# Editing a minibinder against a Pseudomonas cupin domain-containing protein

The target was a cupin domain-containing protein from Pseudomonas.

Target sequence: MFNKNILCAISLGRRIIRENGVLLIEHELKKRYGFGFFIVSSGHTTGIDAHQVRETWLVLSGQGSLSRDGDEYDVLPGSIFAFSPFQKHQLFASKSQAITVFNIWWHDD

Starting binder sequence: NEKEEELKELNEAIKSLKFIKDYIIRKPEKALDKEKKESMLNLIEKLEEIVKKRRKELIKELKQ

A model of the two together, with the target as the first chain:
């Protein structure tokens, strides 16, 4: 779960977006790559995303499920997911725990 | 100017990357096991190398 130390790191981010039970804080570097944190509140989901950038999620805490191109995967602390360009993905937090994710994204050359 | 702004962004990014590495290191193994920590730290360290390399290049560019 979020604690004071994560909040300090979040305050150093360039973008802070909070909507629909999802908190996103990110660094975007030269519009070519970036990294950040997002938290999906318990019982909430991300929207369905699909984008050109490649992305990797490092699940730091919580549990739930991931939908990726119609397949479902369990989400636990330590899960690592990679997304190719335009793979559809959506993260579902369990009703009991929020999910905290460290994400990295970049464009292919 | 744009290069000075980018340098500020890179400095902030490096601070955030150090913070998240420390956060992962300090998590109890029952919350995040050692093998998973090592995998995550390896990925973050590769990202950190990229950010630091760009920072070094930018400092050289600013010196002329």
């Amino acid at each position: 779960m979020f604690n004071k130390n994560i909040l300090c790191a979040i305050s150093l981010g360039r973008r802070i977006i909070r909507e629909n039970g999802v908190l996103l804080i990110e660094h975007e570097l030269k519009k070519r790559y970036g990294f950040g944190f997002f938290i999906v509140s318990s019982g909430h989901t991300t929207g369905i995303d699909a984008h050109q950038v490649r992305e990797t999620w490092l699940v730091l805490s919580g549990q739930g499920s991931l939908s990726r191109d119609g397949d479902e995967y369990d989400v636990l602390p330590g899960s690592i997911f990679a997304f190719s360009p335009f793979q559809k993905h959506q993260l579902f937090a369990s009703k009991s725990q929020a999910i905290t994710v460290f994400n990295i994204w970049w464009h292919d050359d | 100017n744009e290069k000075e702004e980018e340098l500020k962004e890179l400095n902030e990014a490096i601070k955030s990357l150090k913070f998240i590495k420390d956060y992962i290191i300090r998590k109890p193994e029952k919350a995040l096991d050692k093998e998973k920590k090592e995998s995550m730290l390896n990925l973050i360290e590769k990202l950190e190398e990229i950010v630091k390399k760009r920072r070094k290049e930018l400092i050289k560019e600013l010196k002329q």

All structures and outcomes described here were computed, and none was measured in an experiment.

## The faces of the two helices

Step 1 made the edit L47H in the binder's second helix, where the leucine lay against target Y33, F35 and I104. With this edit, binding was predicted to be far poorer. The histidine kept only I104, and binder L32 lost target P77. A polar ring was probably a poor substitute for leucine on this hydrophobic patch.

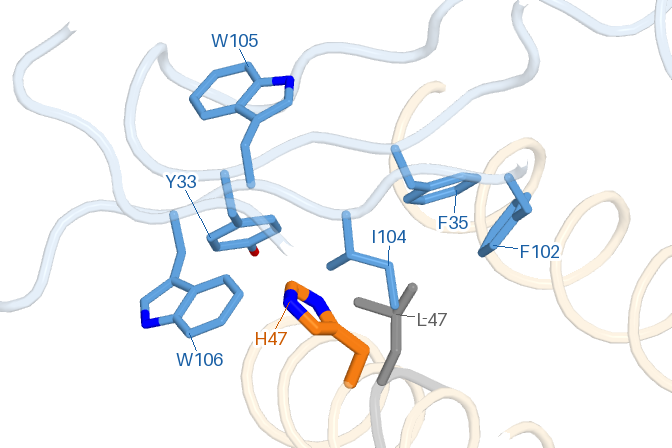
Binder edit L47H near target Y33, F35 and I104, with the old side chain in gray, the new one in orange and target residues in blue. Here and below, any dashes link polar atoms that lie close in one sampled model; the description keeps to bonds found in a majority of the models.

Step 2 tried S16A in the first helix, removing a serine that hydrogen-bonded to target H27 and touched F35. The result was expected to be a far poorer binder than the starting design. It could not be placed reliably on the target, which suggested that the hydrogen bond helped to position this version of the binder.

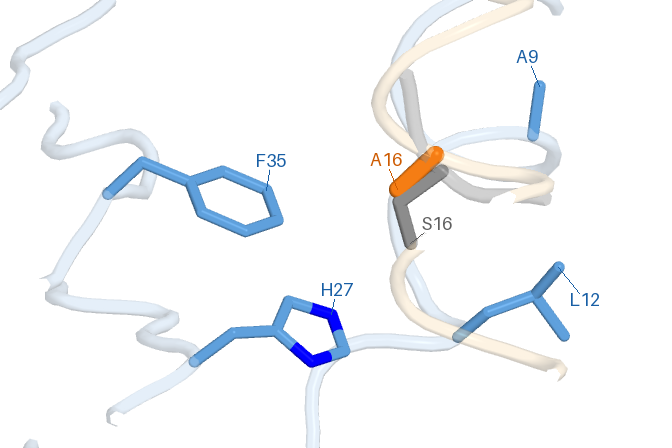
Binder edit S16A beside target A9, L12, H27 and F35.

Step 3 combined I20M/L47H. Binder I20 rested on target F37 and F102, and L47 on Y33, F35 and I104. The pair greatly decreased the predicted affinity. Methionine preserved the isoleucine's partners, while histidine again gave up Y33 and F35. L47H had been damaging by itself, so little could be concluded about I20M.

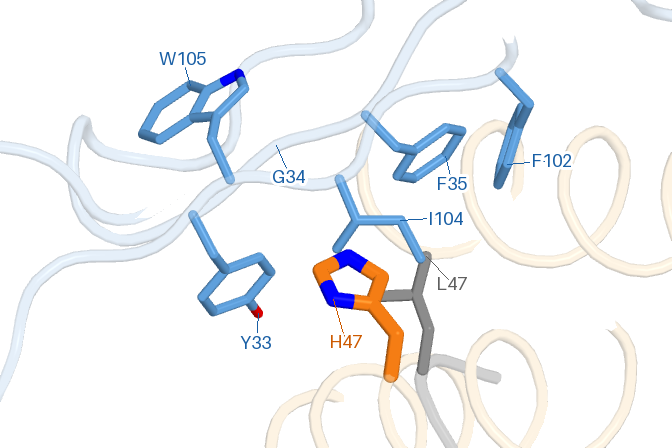
The L47H edit of the pair, among target Y33, F35, F102 and I104.

Step 4 introduced E5L/M40R. Binder E5 had no lasting contact, whereas M40 covered target L58, V59, L60 and G78. In the model, the edits appeared highly detrimental to binding. No dependable arrangement of the complex emerged. Forcing a charge onto a nonpolar strand was a plausible cause, although M40R was not tested alone.

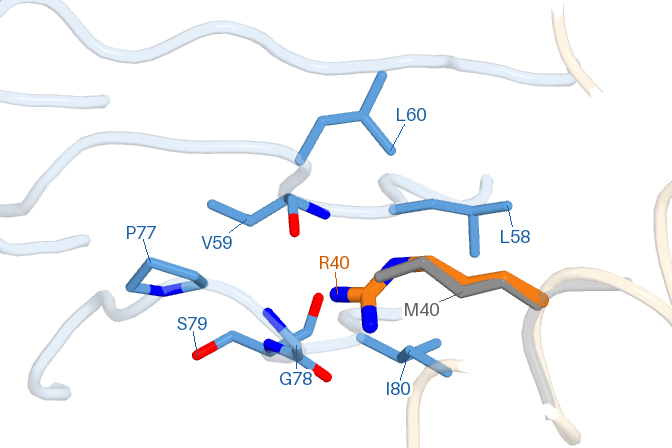
Binder edit M40R, laid onto the earlier design's pose, near target L58, V59, L60 and G78.

## The loop and its flanking helices

Step 5 made K8E/K27F. Binder K8, in the first helix, had no regular partner, and K27, in the loop between the helices, only grazed target L60 and S61. With this pair, the binder ended up binding better in the prediction. F27 settled against target L60, P77 and G78, while E8 brushed R14. The binder shifted, bringing its A13, I20 and I24 onto target H27, L60 and L58, respectively, and drawing its first helix away from target L29 and K30. The new aromatic packing seemed the likelier contributor, though neither edit was isolated. Both were carried forward.

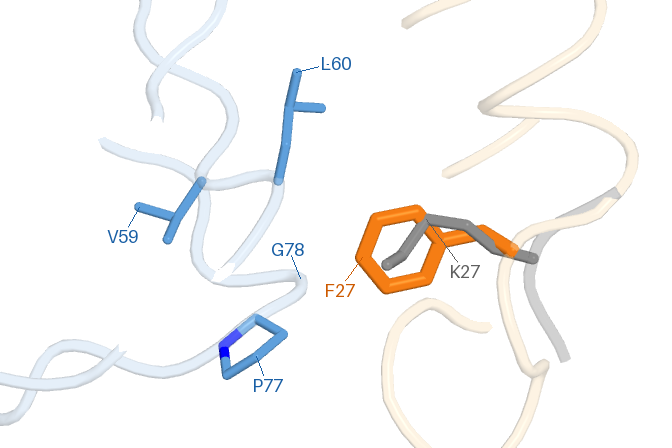
Binder edit K27F near target L60, P77 and G78, with the old binder laid onto the new pose.

Step 6, F27Y, added a hydroxyl to the binder ring lying on target L60, P77 and G78. With this edit, binding was expected to be far poorer. Tyrosine stayed on L60 and hydrogen-bonded to its backbone, but left P77 and G78. Satisfying the hydroxyl may have pulled the ring from its seat, costing more than the bond returned.

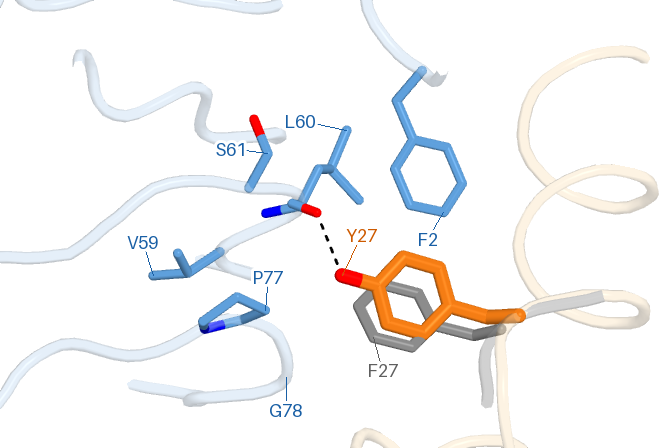
Binder edit F27Y beside target L60, S61, P77 and G78.

Step 7 tried A13L/Y23F in the first helix. Binder A13 sat against target H27 and F35, while Y23 touched I6 and L60 and hydrogen-bonded to the L60 backbone. This was predicted to be a much poorer binder than the best design so far. Its position on the target was uncertain. Crowding at position 13, loss of the tyrosine's hydrogen bond, or both could have been responsible.

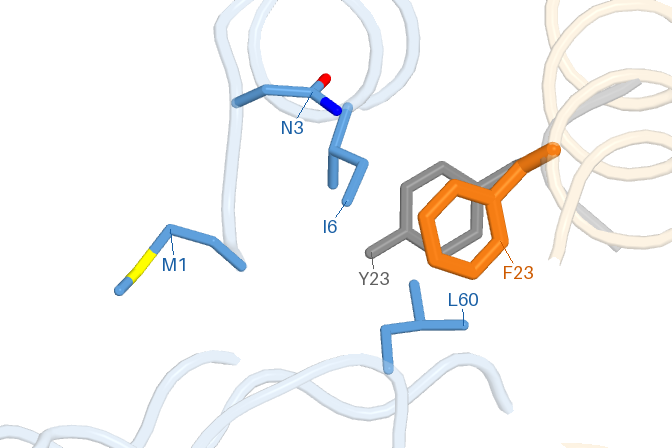
Binder edit Y23F, laid onto the earlier design's pose, near target N3, I6 and L60.

Step 8, L43A, shortened a second-helix side chain that leaned on target I104. The edit decreased the computed affinity. Alanine scarcely reached I104, so the length of leucine was probably needed to close that gap.

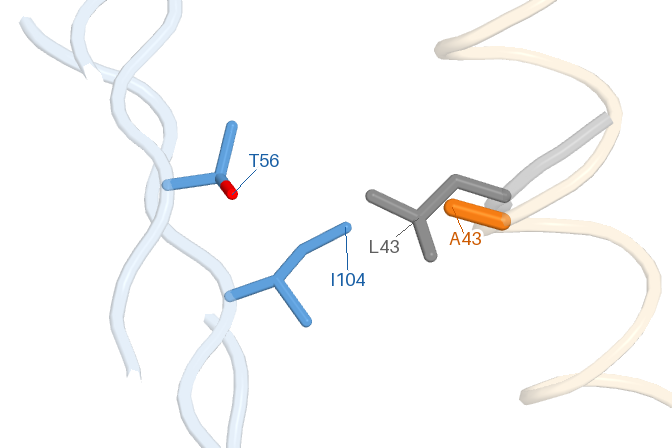
Binder edit L43A with target T56 and I104.

Step 9 altered the loop with A31G/L32R. Binder A31 skimmed target P77 and G78, and L32 nestled against L58, G78 and I80. The pair appeared strongly detrimental to predicted binding. The model found no trustworthy placement. Glycine may have loosened the loop, and arginine may have been ill suited to the leucine's hydrophobic site.

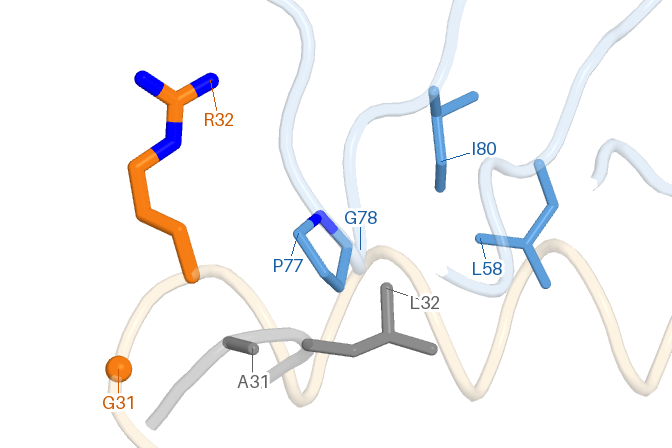
Binder edits A31G/L32R, laid onto the earlier design's pose, near target L58, P77, G78 and I80.

Step 10 made E9K/F27T. Binder E9 formed a salt bridge with target R14, and F27 covered L60, P77 and G78. With these edits, the modelled binder ended up binding far worse. K9 remained against R14, now as a like charge, and T27 made no lasting contact. Binder L32 also slipped off target L58 and G78. Either the reversed charge or the missing ring could have explained the decline.

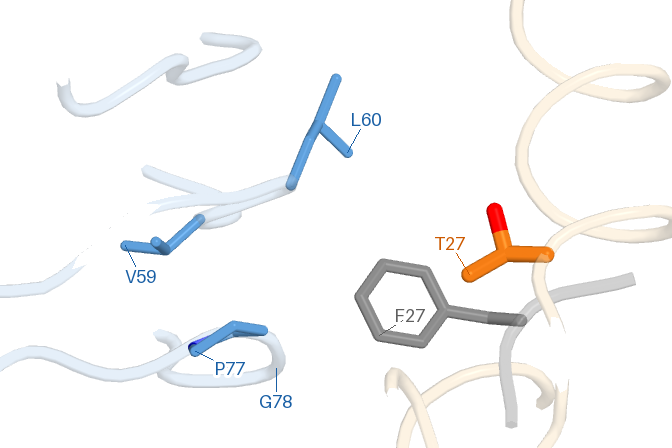
Binder edit F27T facing target V59, L60, P77 and G78.

Step 11, A31P, replaced the loop alanine that lightly touched target P77 and G78. With proline there, binding was predicted to be much poorer. P31 did not hold onto the target, and binder S16 lost its packing against target H27. These small differences hardly explained so large an effect; proline may have restricted the loop to an unsuitable shape.

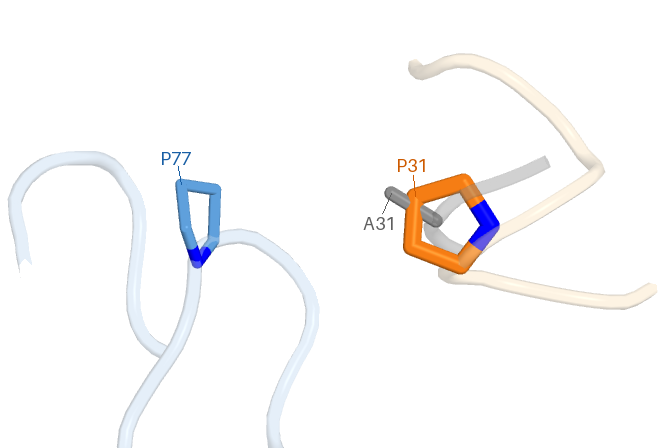
Binder edit A31P next to target P77.

Step 12 combined F27L/L43A, changing the binder residues that met target L60, P77 and G78 in the first case and I104 in the second. The variant was computed to be a far poorer binder than the best design so far. The binder shifted, its L27 found no steady partner, and its A43 met target T56. L43A had already been unfavorable alone, and the larger loss here suggested that leucine could not stand in for the flat ring.

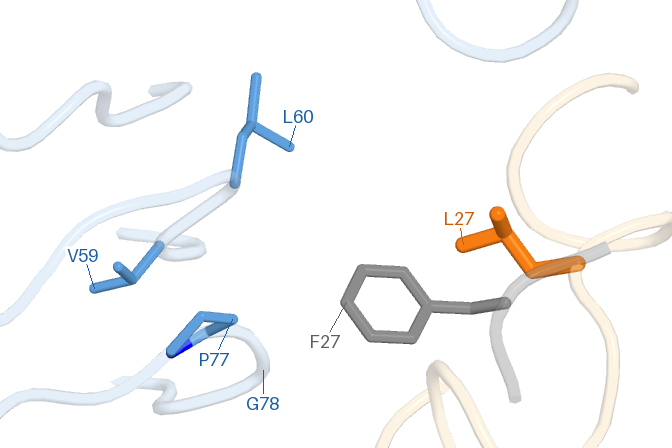
Binder edit F27L opposite target V59, L60, P77 and G78.

## Helix positions near target L12, H27 and F35

Step 13 made S16A/V51A. Binder S16 lay against target H27 and hydrogen-bonded to it, while V51, in the second helix, just reached L29 and F35. The pair increased the predicted affinity. A16 now rested on target F35 and A51 on L29; binder L47 gained L29 and Y33, and I50 gained K30. Smaller side chains may have let the helices sit closer. S16A alone had fared very badly in step 2, so its effect apparently depended on V51A, the earlier K8E/K27F, or both. The two alanines were carried forward.

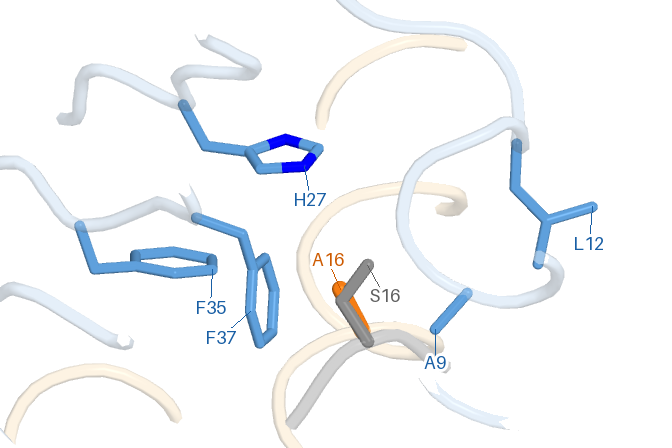
The S16A edit of the pair, among target A9, L12, H27, F35 and F37.

Step 14 tried A13L/K36A. Binder A13 fitted against target H27 and F35, and K36 lay along I80. The edits appeared severely detrimental to modelled binding. The binder adopted a different placement, with L13 on target F2 and L7, and A36 on Y33. As in step 7, leucine may have been too large for the alanine's site, although it had a companion edit each time.

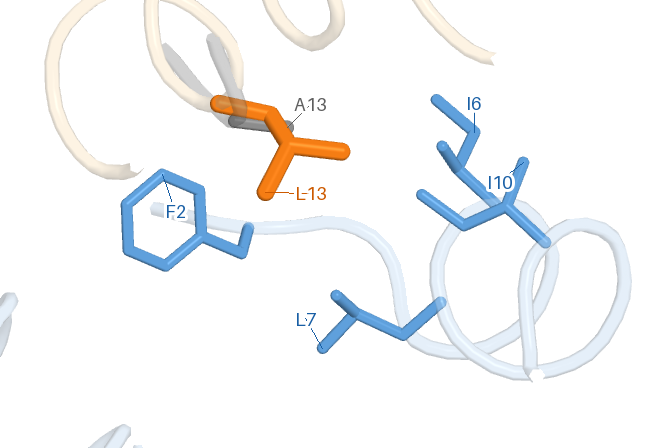
Binder edit A13L near target F2, I6, L7 and I10, with the old binder laid onto the new pose.

Step 15, E12K, reversed the charge of a first-helix residue in glancing contact with target L12, G13, R14 and H27. With this edit, the binder was predicted to end up binding better. Binder K12, K15 and A16 all came to rest on target L12, and A16 also gained A9, though some contacts elsewhere were lost. No salt bridge appeared, so the benefit may have come from lysine's long nonpolar stem lying against the target leucine. The edit was kept.

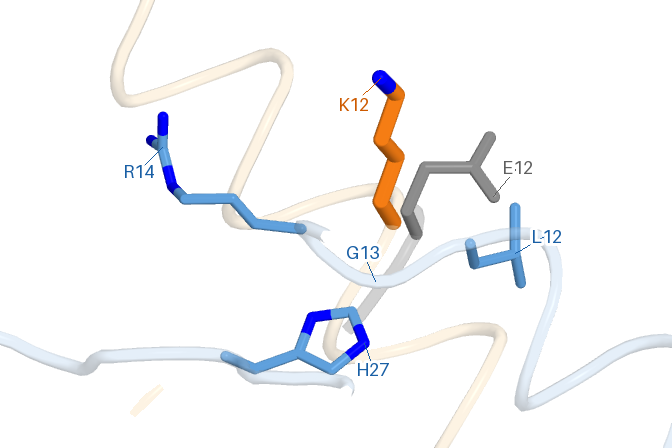
Binder edit E12K beside target L12, G13, R14 and H27.

Step 16 introduced D22K/A51R. Binder D22 grazed target N5, and A51 touched L29. With both edits made, binding was expected to be far poorer. R51 kept L29, added F35 and hydrogen-bonded to the backbone of target Y33, but K22 had no partner. Binder K15, I20 and Y23 lost target L12, F35 and N3, respectively. The bulky arginine may have gained its contacts at the first helix's expense, though D22K could also have contributed.

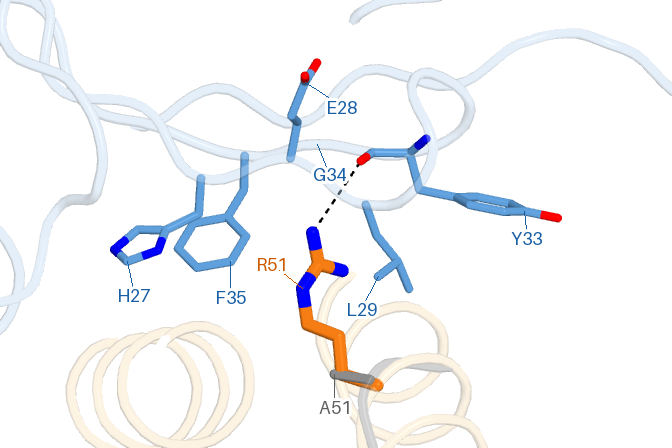
Binder edit A51R among target L29, Y33, G34 and F35.

## The surface around target N5, L58 and L60

Step 17, D22M, replaced the binder aspartate at the fringe of target N5. The result was predicted to be on par with the best design so far. Methionine made fuller contact with N5, and binder F19 gained target A9. Extra packing at this polar edge seemed to be worth little, and the edit was not kept.

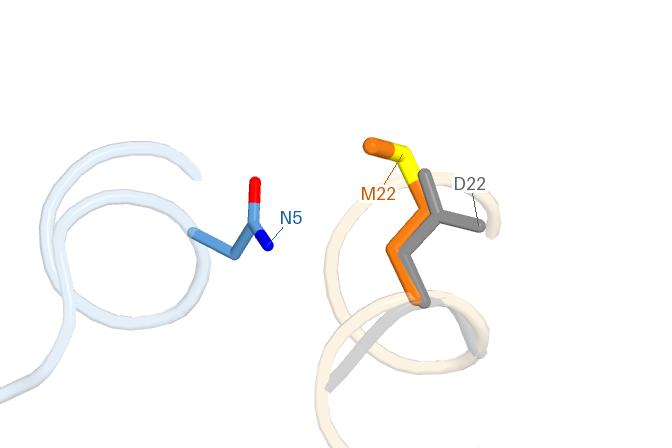
Binder edit D22M next to target N5.

Step 18 made I20V/M40Q. Binder I20 sat among target A9, F35, F37 and F102, and M40 against L58, I80 and F102. The pair sharply decreased the computed affinity. The binder moved, leaving V20 on target L58 and F102 and Q40 without a stable contact. A shorter side chain and a more polar one probably filled the hydrophobic center less well, but their shares could not be separated.

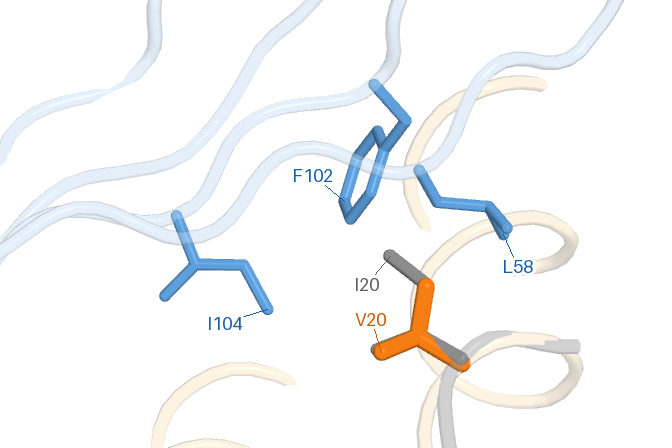
Binder edit I20V near target L58, F102 and I104, with the old binder laid onto the new pose.

Step 19, F27H, exchanged the loop ring that rested on target L60, P77 and G78. The edit appeared detrimental to predicted binding. The histidine left that patch and only brushed target N3, while binder L32 lost target L58. The smaller, more polar ring presumably suited the site less well than phenylalanine, and it was not kept.

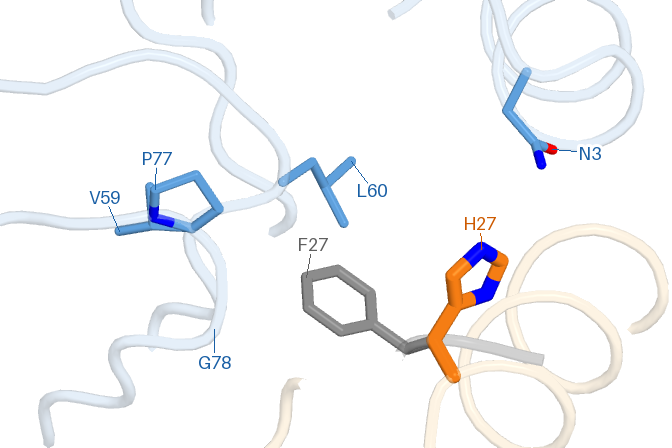
Binder edit F27H with target N3, L60, P77 and G78.

## The interface as a whole

The best design overall came from step 15 and carried K8E/E12K/S16A/K27F/V51A. It was predicted to bind far better than the starting design, and its interface was modelled with confidence.

Final binder sequence: NEKEEELEELNKAIKALKFIKDYIIRFPEKALDKEKKESMLNLIEKLEEIAKKRRKELIKELKQ

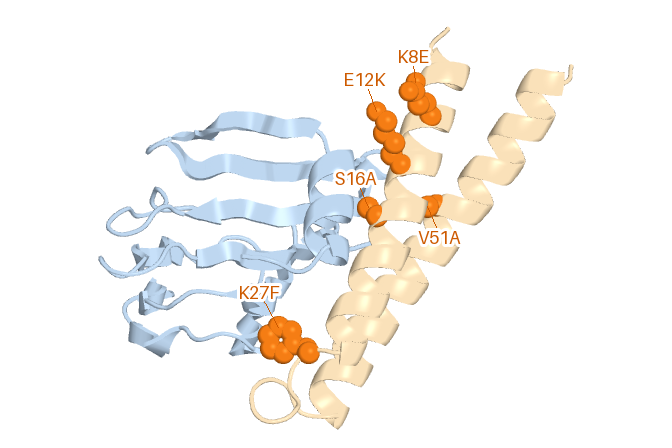
The final complex, with the target in pale blue, the binder in pale orange and the side chains that differ from the start as orange spheres.

The predictions favored a binder that covered the target's hydrophobic strands with nonpolar side chains of the right size. At the center, binder I20 met target F35, F37 and F102, and M40 met L58, I80 and F102, supported by binder L17, I24 and I44. Leucines at binder positions 43 and 47 extended this surface over target I104. In the loop, phenylalanine was the best residue tried at position 27, facing target L60, P77 and G78, with binder A31 and L32 retained nearby.

Toward the edges, the predictions favored small residues at binder positions 13, 16 and 51, although the last two alanines were shown to help only as a pair. They also favored lysine at position 12 against target L12, while binder Y23 remained on target I6 and L60. They argued against polar or charged replacements for binder L32, M40 and L47, shortening I20 or L43, bulk at positions 13 and 51, proline at 31, and replacing F27. The warnings at positions 27, 31, 43 and 47 were the firmest, because each rested on an edit made alone.